How does a small protein grip a surface crowded with arginine, lysine, serine and threonine, with only scattered nonpolar side chains? That is the problem posed by this site on a DNA-binding MarR family transcriptional regulator from Rhizobium. All structures and outcomes here are computed, so experiments might disagree.

Target: MSTQTQETMKAAKKVASFIEEFRKLNAEMQAQQMAIFLAVAAKPDLTVTDIANATGHSTSSVSRNIAALGKTHRKGLPGLDILVAVEDPIDRRNKRIRMTPKGARVMAALEALI

Starting 93-residue minibinder: GVKELLLFVLNSPSEFSEEEEKAFEEVVKLIKANPEIKKKFKEMAKYFDQDDDKLFKKKFDEFMAVMGIDDKEADAYLDAFLVNFPDFDDIMN

Co-folded model of the target and the binder:
């Protein structure tokens, strides 16, 4: 087996392990949810609109997924609690999205796989 | 009035206190009780569900206008609205 084929096999297993870390949180974790979380991890304090621009998803889809990744999304439905909206101390109308402590632990687990 | 209550909810943190939760529930009740406000909310919710950002923003501005909030002020509250009102279908059920 060539060195190039072995490198492809190792890369595929590594990428699969990142996906499995997200699936530990939710077996039906969606690709958009992963992208949104990673956009926030890569640049903290983005707004919903900023995240939509960064990920290429609609503001509506990002809004729904940030709720799903938060603490409580709907009556009777808990979220994953890996993201949270915080107020800008200068203007409370500006909501900024950050990782929660649980989100930071998820990101640390991903980093350990690199 | 309904405008002041909506702005109180929009200025609230994303994790509502008991007082803020009651205010949110009252805003929803007032939206449902007023036919013109309800109509504008349903139109906005339609384009929210369709992931059409352009038409959603247009209908959001129209909804805010019937609530007594002009387009410039509405723009300043867009991100707060997207955070504090993320599931329109459950609201109008």
């Amino acid at each position: 087996m060539s060195t190039q084929t072995q490198e492809t096999m190792k890369a595929a297993k590594k990428v699969a392990s990142f996906i499995e870390e997200f699936r530990k949180l939710n077996a039906e974790m969606q690709a958009q949810q992963m992208a949104i979380f990673l956009a926030v991890a890569a640049k903290p304090d983005l707004t919903v609109t900023d995240i939509a621009n960064a990920t290429g998803h609609s503001t509506s889809s990002v809004s729904r997924n940030i709720a799903a990744l938060g603490k409580t999304h709907r009556k009777g439905l808990p979220g994953l609690d890996i993201l949270v909206a915080v107020e800008d101390p200068i203007d409370r109308r500006n909501k900024r999205i950050r990782m929660t402590p649980k989100g930071a632990r998820v990101m640390a687990a991903l980093e350990a796989l690199i | 009035g309904v405008k002041e209550l909506l702005l109180f909810v929009l200025n609230s943190p994303s994790e509502f206190s008991e007082e803020e939760e009651k205010a949110f529930e009252e805003v929803v009740k007032l939206i449902k009780a007023n036919p013109e406000i309800k109509k504008k909310f349903k139109e906005m919710a339609k384009y929210f569900d369709q992931d059409d950002d352009k038409l959603f923003k247009k209908k959001f501005d129209e909804f805010m206008a019937v609530m007594g909030i002009d387009d410039k002020e509405a723009d300043a509250y867009l991100d707060a609205f997207l955070v504090n009102f993320p599931d329109f279908d459950d609201i109008m059920n």

Each variant mutates the working design, the best so far, and is dropped unless stated otherwise. Residues belong to the binder unless marked as the target's.

### Variant 1

Q: Identify the predicted impact of E25H/A80L on binding strength.

A: It decreases sharply, and no reliable complex emerges. A80, in helix 5, sat against target R93 and K95, while E25 had no stable contact. Leucine may be too bulky, though neither mutation is isolated.

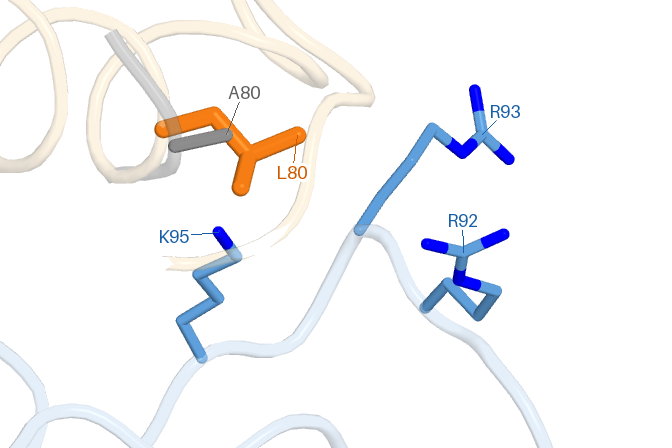
A80L near target R92, R93 and K95, with the old side chain gray, the new orange and the target's residues blue. Only one of the repeated predictions is pictured each time, with dashes for its possible hydrogen bonds; only those that persist from model to model count as bonds in the text.

### Variant 2

Q: Does E15Y/D53H show enhanced modelled affinity?

A: No, diminished. In helix 4, D53 rested on target S58 and hydrogen-bonded to target T59 through both backbone and hydroxyl. Histidine keeps only the hydroxyl bond, a loss that may outweigh loop residue Y15 settling against target K71.

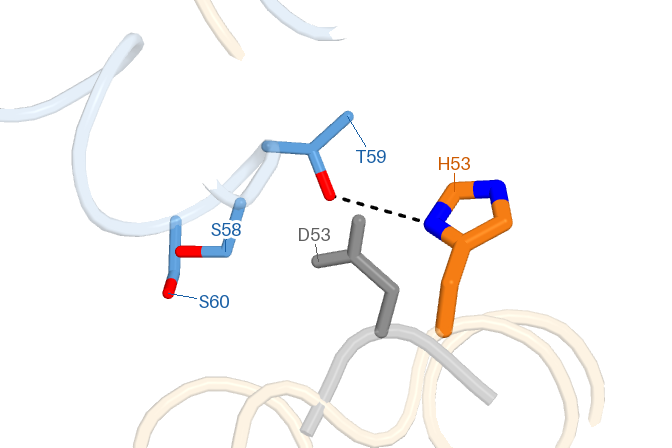
D53H beside target S58, T59 and S60.

### Variant 3

Q: What's the verdict on D79N/D87F?

A: Favourable: predicted binding improves, and both helix 5 mutations are kept. D87 only grazed the target, whereas F87 lies against target A67, T72 and R74. N79 stays against target T47 without the old hydrogen bonds to target T49. Added nonpolar contact may help, but either mutation could be responsible.

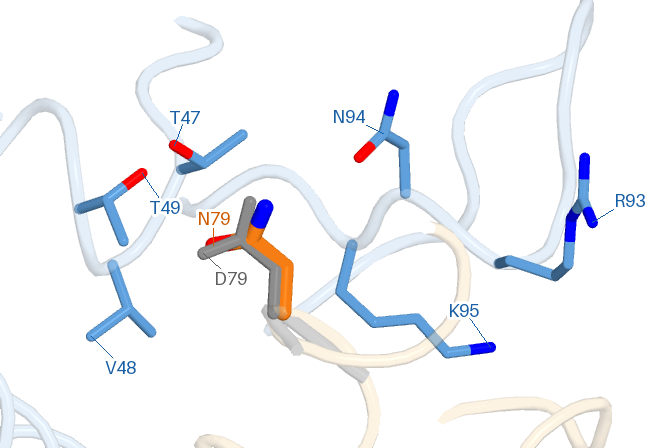
D79N among target T47, T49 and N94.

### Variant 4

Q: Is A80S predicted to bind more strongly?

A: Yes, and it joins the working design. Alanine leaned on target K95; serine instead hydrogen-bonds to the backbone of target R93. The gain plausibly comes from adding a hydroxyl with little extra bulk.

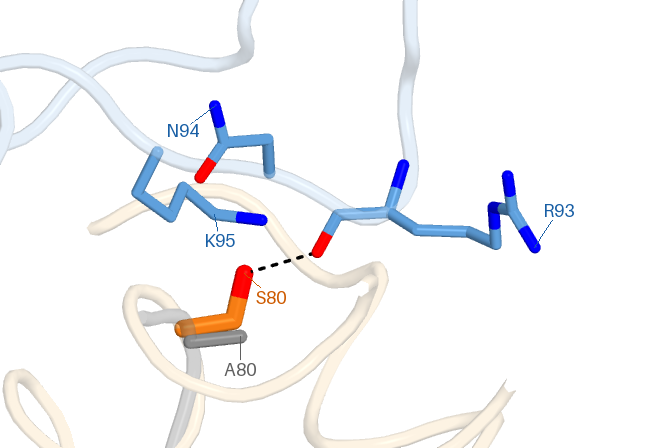
A80S beside target R93, N94 and K95.

### Variant 5

Q: What does D53H/S80E do to expected affinity?

A: Reduces it greatly, leaving no trustworthy binding geometry. The original residues bonded to the backbones of target T59 and R93, respectively. Glutamate may be too long despite the positive charges nearby, although D53H also appeared in an earlier loss.

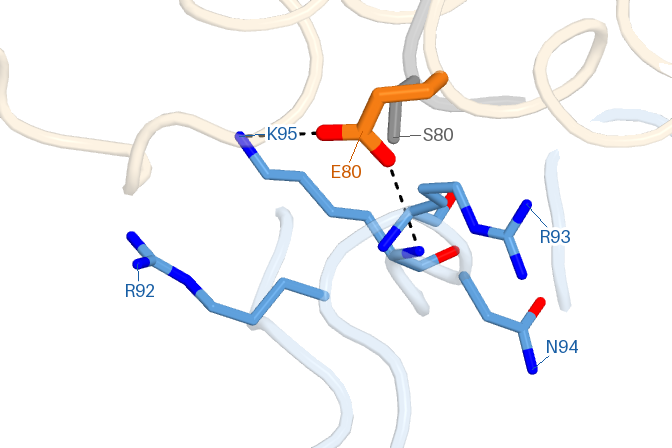
S80E near target R92, R93 and K95.

### Variant 6

Q: Which direction does computed binding move with F24M/Y47F?

A: Downward. In helix 2, F24 lay against target R74, a contact methionine does not hold. Position 47 skims target S60 either way. Losing an aromatic partner for arginine may be the cost, and S80 also loses its hydrogen bond.

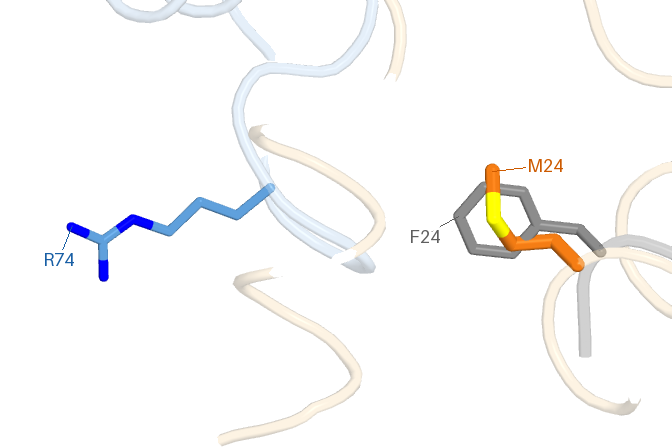
F24M beside target R74.

### Variant 7

Q: Identify the predicted impact of F16D/D89Y on binding strength.

A: It increases, and both mutations carry forward. Loop residue F16 had no lasting contact, but D16 touches and hydrogen-bonds to target H73. Position 89 makes no stable contact before or after, though nearby F87 and D90 now reach target L77. Aspartate seems suited to this basic target loop, but the credit cannot be separated.

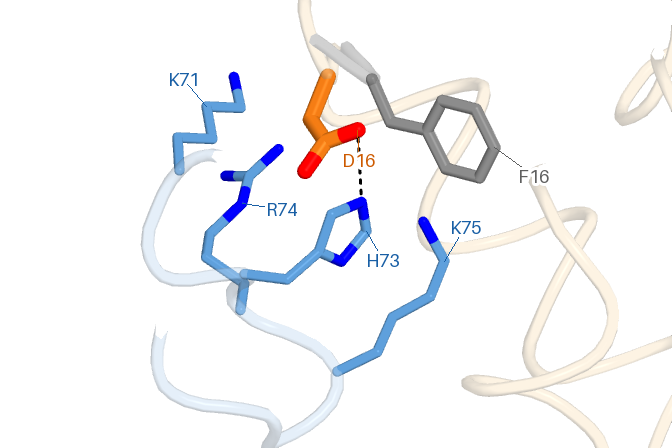
F16D near target K71, H73, R74 and K75.

### Variant 8

Q: Does Y47F/I91V enhance modelled affinity?

A: No, it is comparable. Position 47, in helix 3, still brushes target S60, and valine gives up only a faint contact with target K75. This points toward F24M as the liability in variant 6.

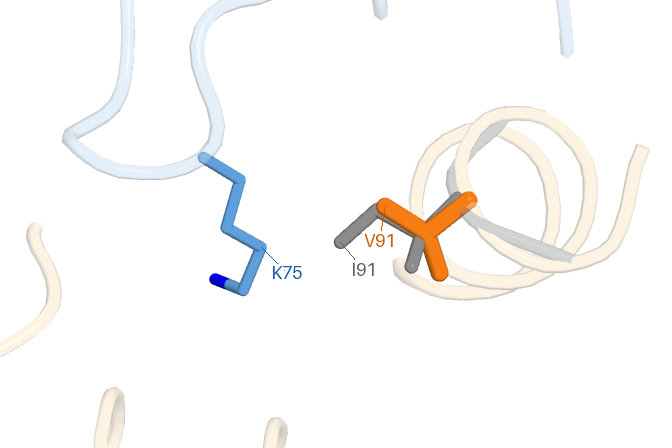
I91V near target K75.

### Variant 9

Q: What's the verdict on E18H/S80R?

A: Unfavourable, with weaker predicted binding. Position 18 stays out of contact. R80 trades serine's bond for one to the target R92 backbone and a salt bridge with target E87, but brings positive charge close to target K95. L10 and S12 lose their backbone bonds to that lysine, suggesting crowding and repulsion.

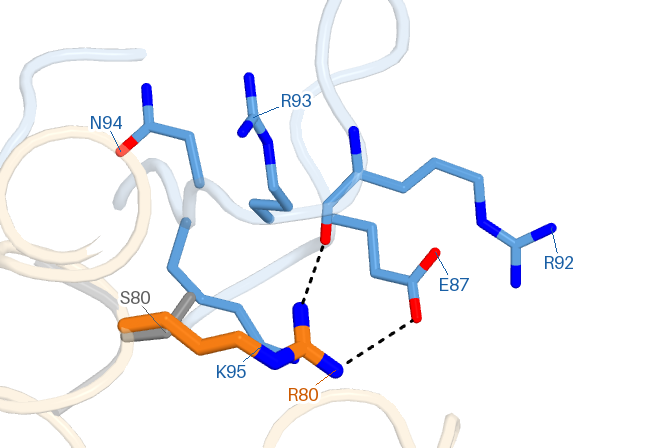
S80R among target E87, R92, R93 and K95.

### Variant 10

Q: Is E21Q predicted to bind more strongly?

A: No, it appears comparable. In helix 2, glutamate rested on target R74, while glutamine merely grazes target K75. That contact and the negative charge both seem dispensable.

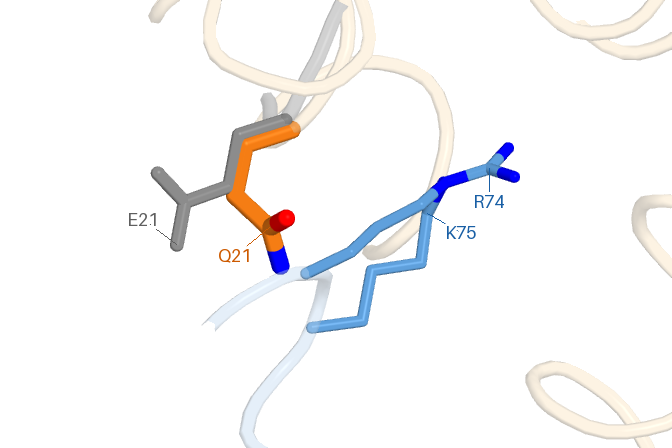
E21Q near target R74 and K75.

### Variant 11

Q: What does S14A/A65S do to expected affinity?

A: Leaves it about the same. Loop residue S14 only brushed target K71, V84 and A85, so alanine has little to lose. Position 65 engages the target in neither form.

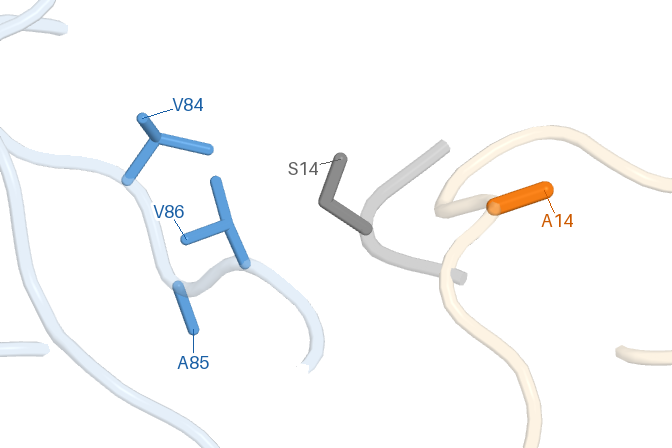
S14A near target V84, A85 and V86.

### Variant 12

Q: Which direction does computed binding move with F56I/N79S?

A: Steeply downward. In the current working design, N79 touches target T47 and hydrogen-bonds to target T49 and N94. The shorter serine instead touches target N94 and bonds to the target K95 backbone, apparently unable to span the same network. Position 56 still skims target S60, but its mutation could disturb the binder's fold.

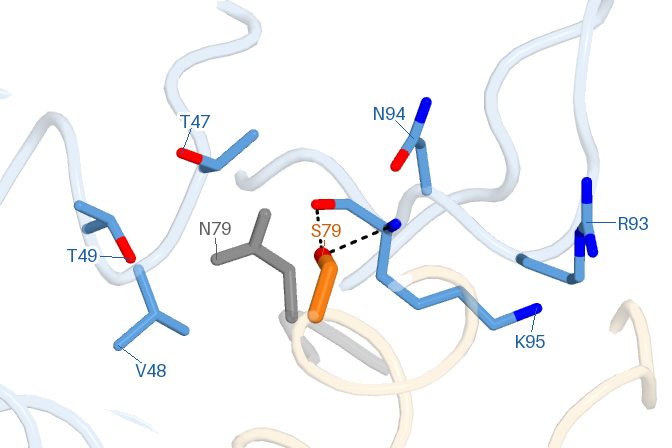
N79S among target T49, N94 and K95.

### Variant 13

Q: Identify the predicted impact of S14A/F87D on binding strength.

A: It is essentially unaffected. F87 lay against target A67, H73 and L77; aspartate hydrogen-bonds to target H73 and forms a salt bridge with target R74. The A14 backbone bonds to target K71. Polar contacts may compensate for lost packing.

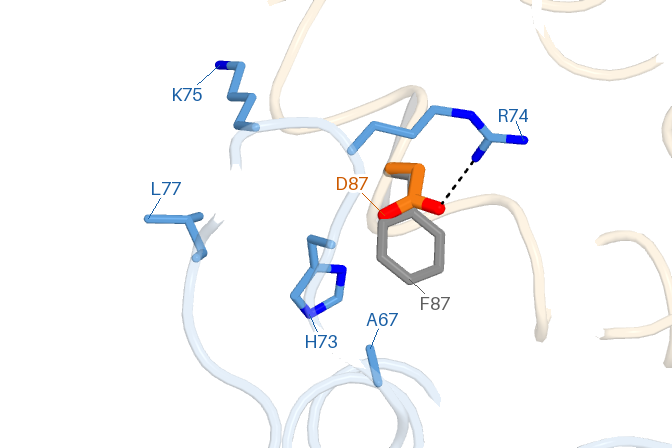
F87D among target A67, H73, R74 and L77.

### Variant 14

Q: Does D16L/F87M show enhanced modelled affinity?

A: No, comparable. Leucine loses the bond to target H73, while flexible methionine shifts onto target T72, R74 and K75. A new backbone bond between P13 and target E87 may help offset the loss.

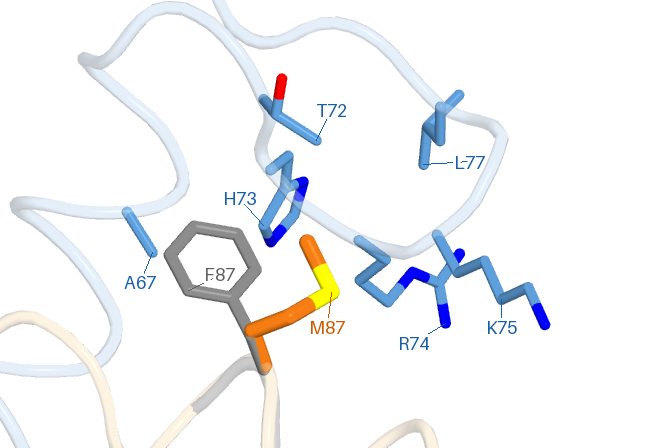
F87M among target T72, R74 and K75.

### Variant 15

Q: What's the verdict on F56N/N79M?

A: Very unfavourable: predicted binding is much weaker, with no dependable complex to inspect. Methionine lacks the amide that bonded to target T49 and N94, and replacing an aromatic ring with asparagine could destabilize helix 4. Either might be responsible.

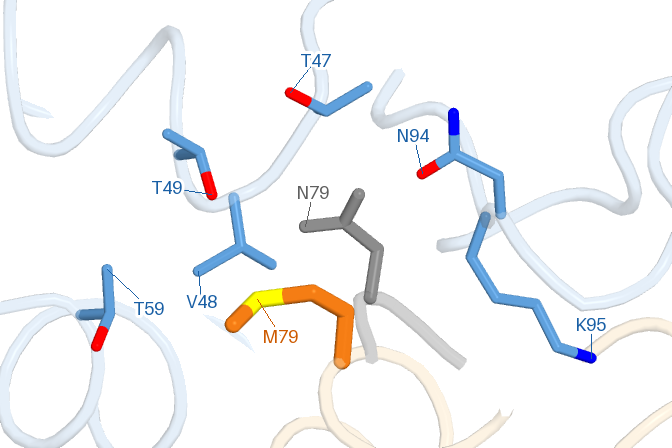
N79M near target T47, T49 and N94.

### Variant 16

Q: Is E20M/Y77F predicted to bind more strongly?

A: No, it appears similar. Either ring at position 77 rests against target R93, so the tyrosine hydroxyl looks unnecessary. Position 20, in helix 2, remains without a stable partner.

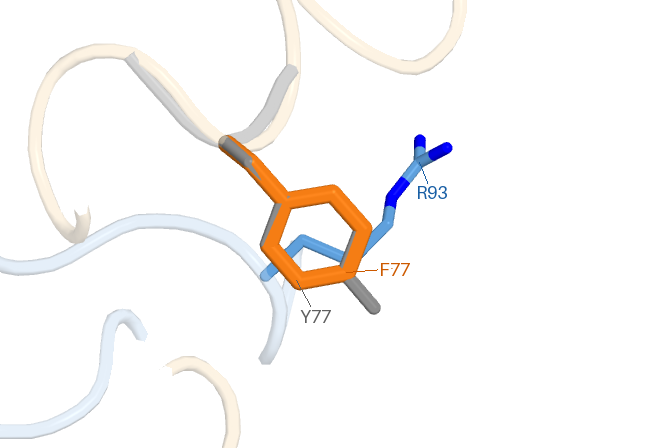
Y77F beside target R93.

### Variant 17

Q: What does E21Q/N79Y do to expected affinity?

A: Reduces it severely. Tyrosine touches target T47 and T49 but makes none of asparagine's hydrogen bonds, and L10 and S80 lose theirs too. Since E21Q alone was neutral, N79Y is the likely cause.

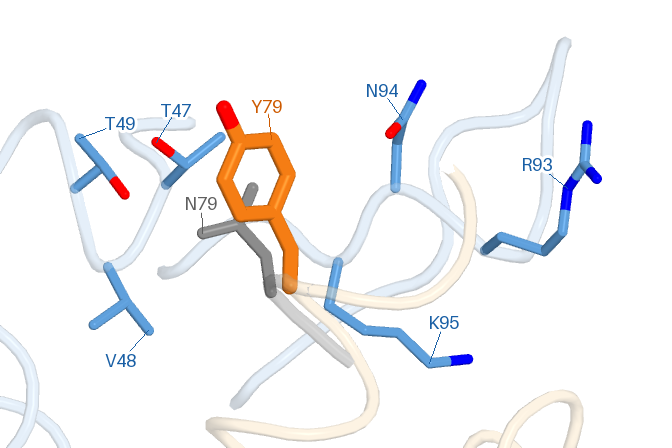
N79Y among target T47, T49 and N94.

### Variant 18

Q: Which direction does computed binding move with L82S?

A: Downward. In helix 5, leucine nestled against target V48 and S63. Serine keeps the valine contact and the backbone bond to target S63, but neither it nor F48 now packs against that residue. Nonpolar bulk seems to matter here.

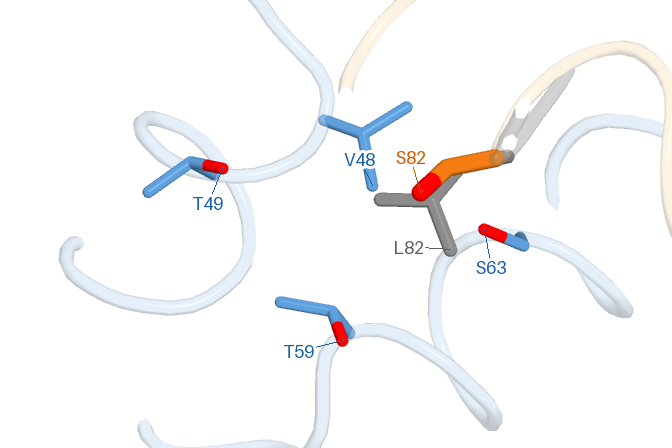
L82S beside target V48 and S63.

### Variant 19

Q: Identify the predicted impact of F87E on binding strength.

A: It is about unchanged. Glutamate leaves target A67 and L77, stays against target H73 and gains a salt bridge with target R74. Charge pairing apparently substitutes for aromatic packing.

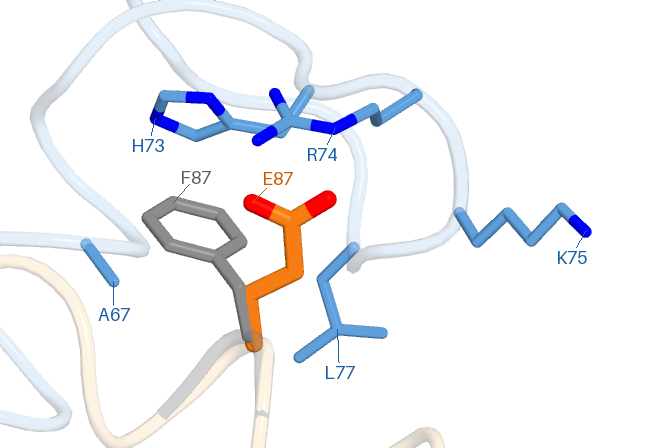
F87E among target A67, H73, R74 and L77.

### The resulting design

The best design is variant 7, which carries F16D/D79N/A80S/D87F/D89Y. It is predicted to bind far better than the start, with a confidently modelled interface.

Final sequence: GVKELLLFVLNSPSEDSEEEEKAFEEVVKLIKANPEIKKKFKEMAKYFDQDDDKLFKKKFDEFMAVMGIDDKEADAYLNSFLVNFPFFYDIMN

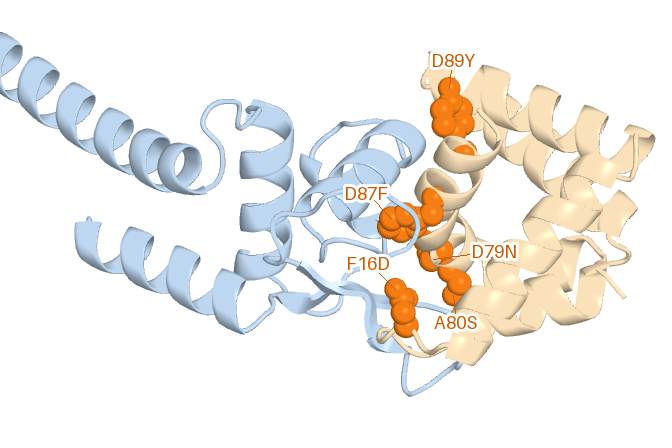
The final complex, with the target pale blue, the binder pale orange and side chains that differ from the start as orange spheres.

### What the predictions favor

Helix 5 carries much of the interface. The predictions favor asparagine at 79, bridging target T49 and N94; serine at 80, bonding to the target R93 backbone; and leucine at 82, against target V48 and S63. Of the retained mutations, only A80S shows its benefit in isolation.

Elsewhere, paired mutations suggest keeping aspartate at 53 for target T59 and an aromatic ring at 24. F48 and D51 engage target R64, but neither is tested. The target loop around H73 and R74 is more forgiving, accepting phenylalanine, methionine or an acidic residue at binder position 87.

The predictions argue against shrinking L82 to serine, replacing N79 with side chains that cannot reproduce its hydrogen bonds, and placing a large residue at 80, whatever its charge.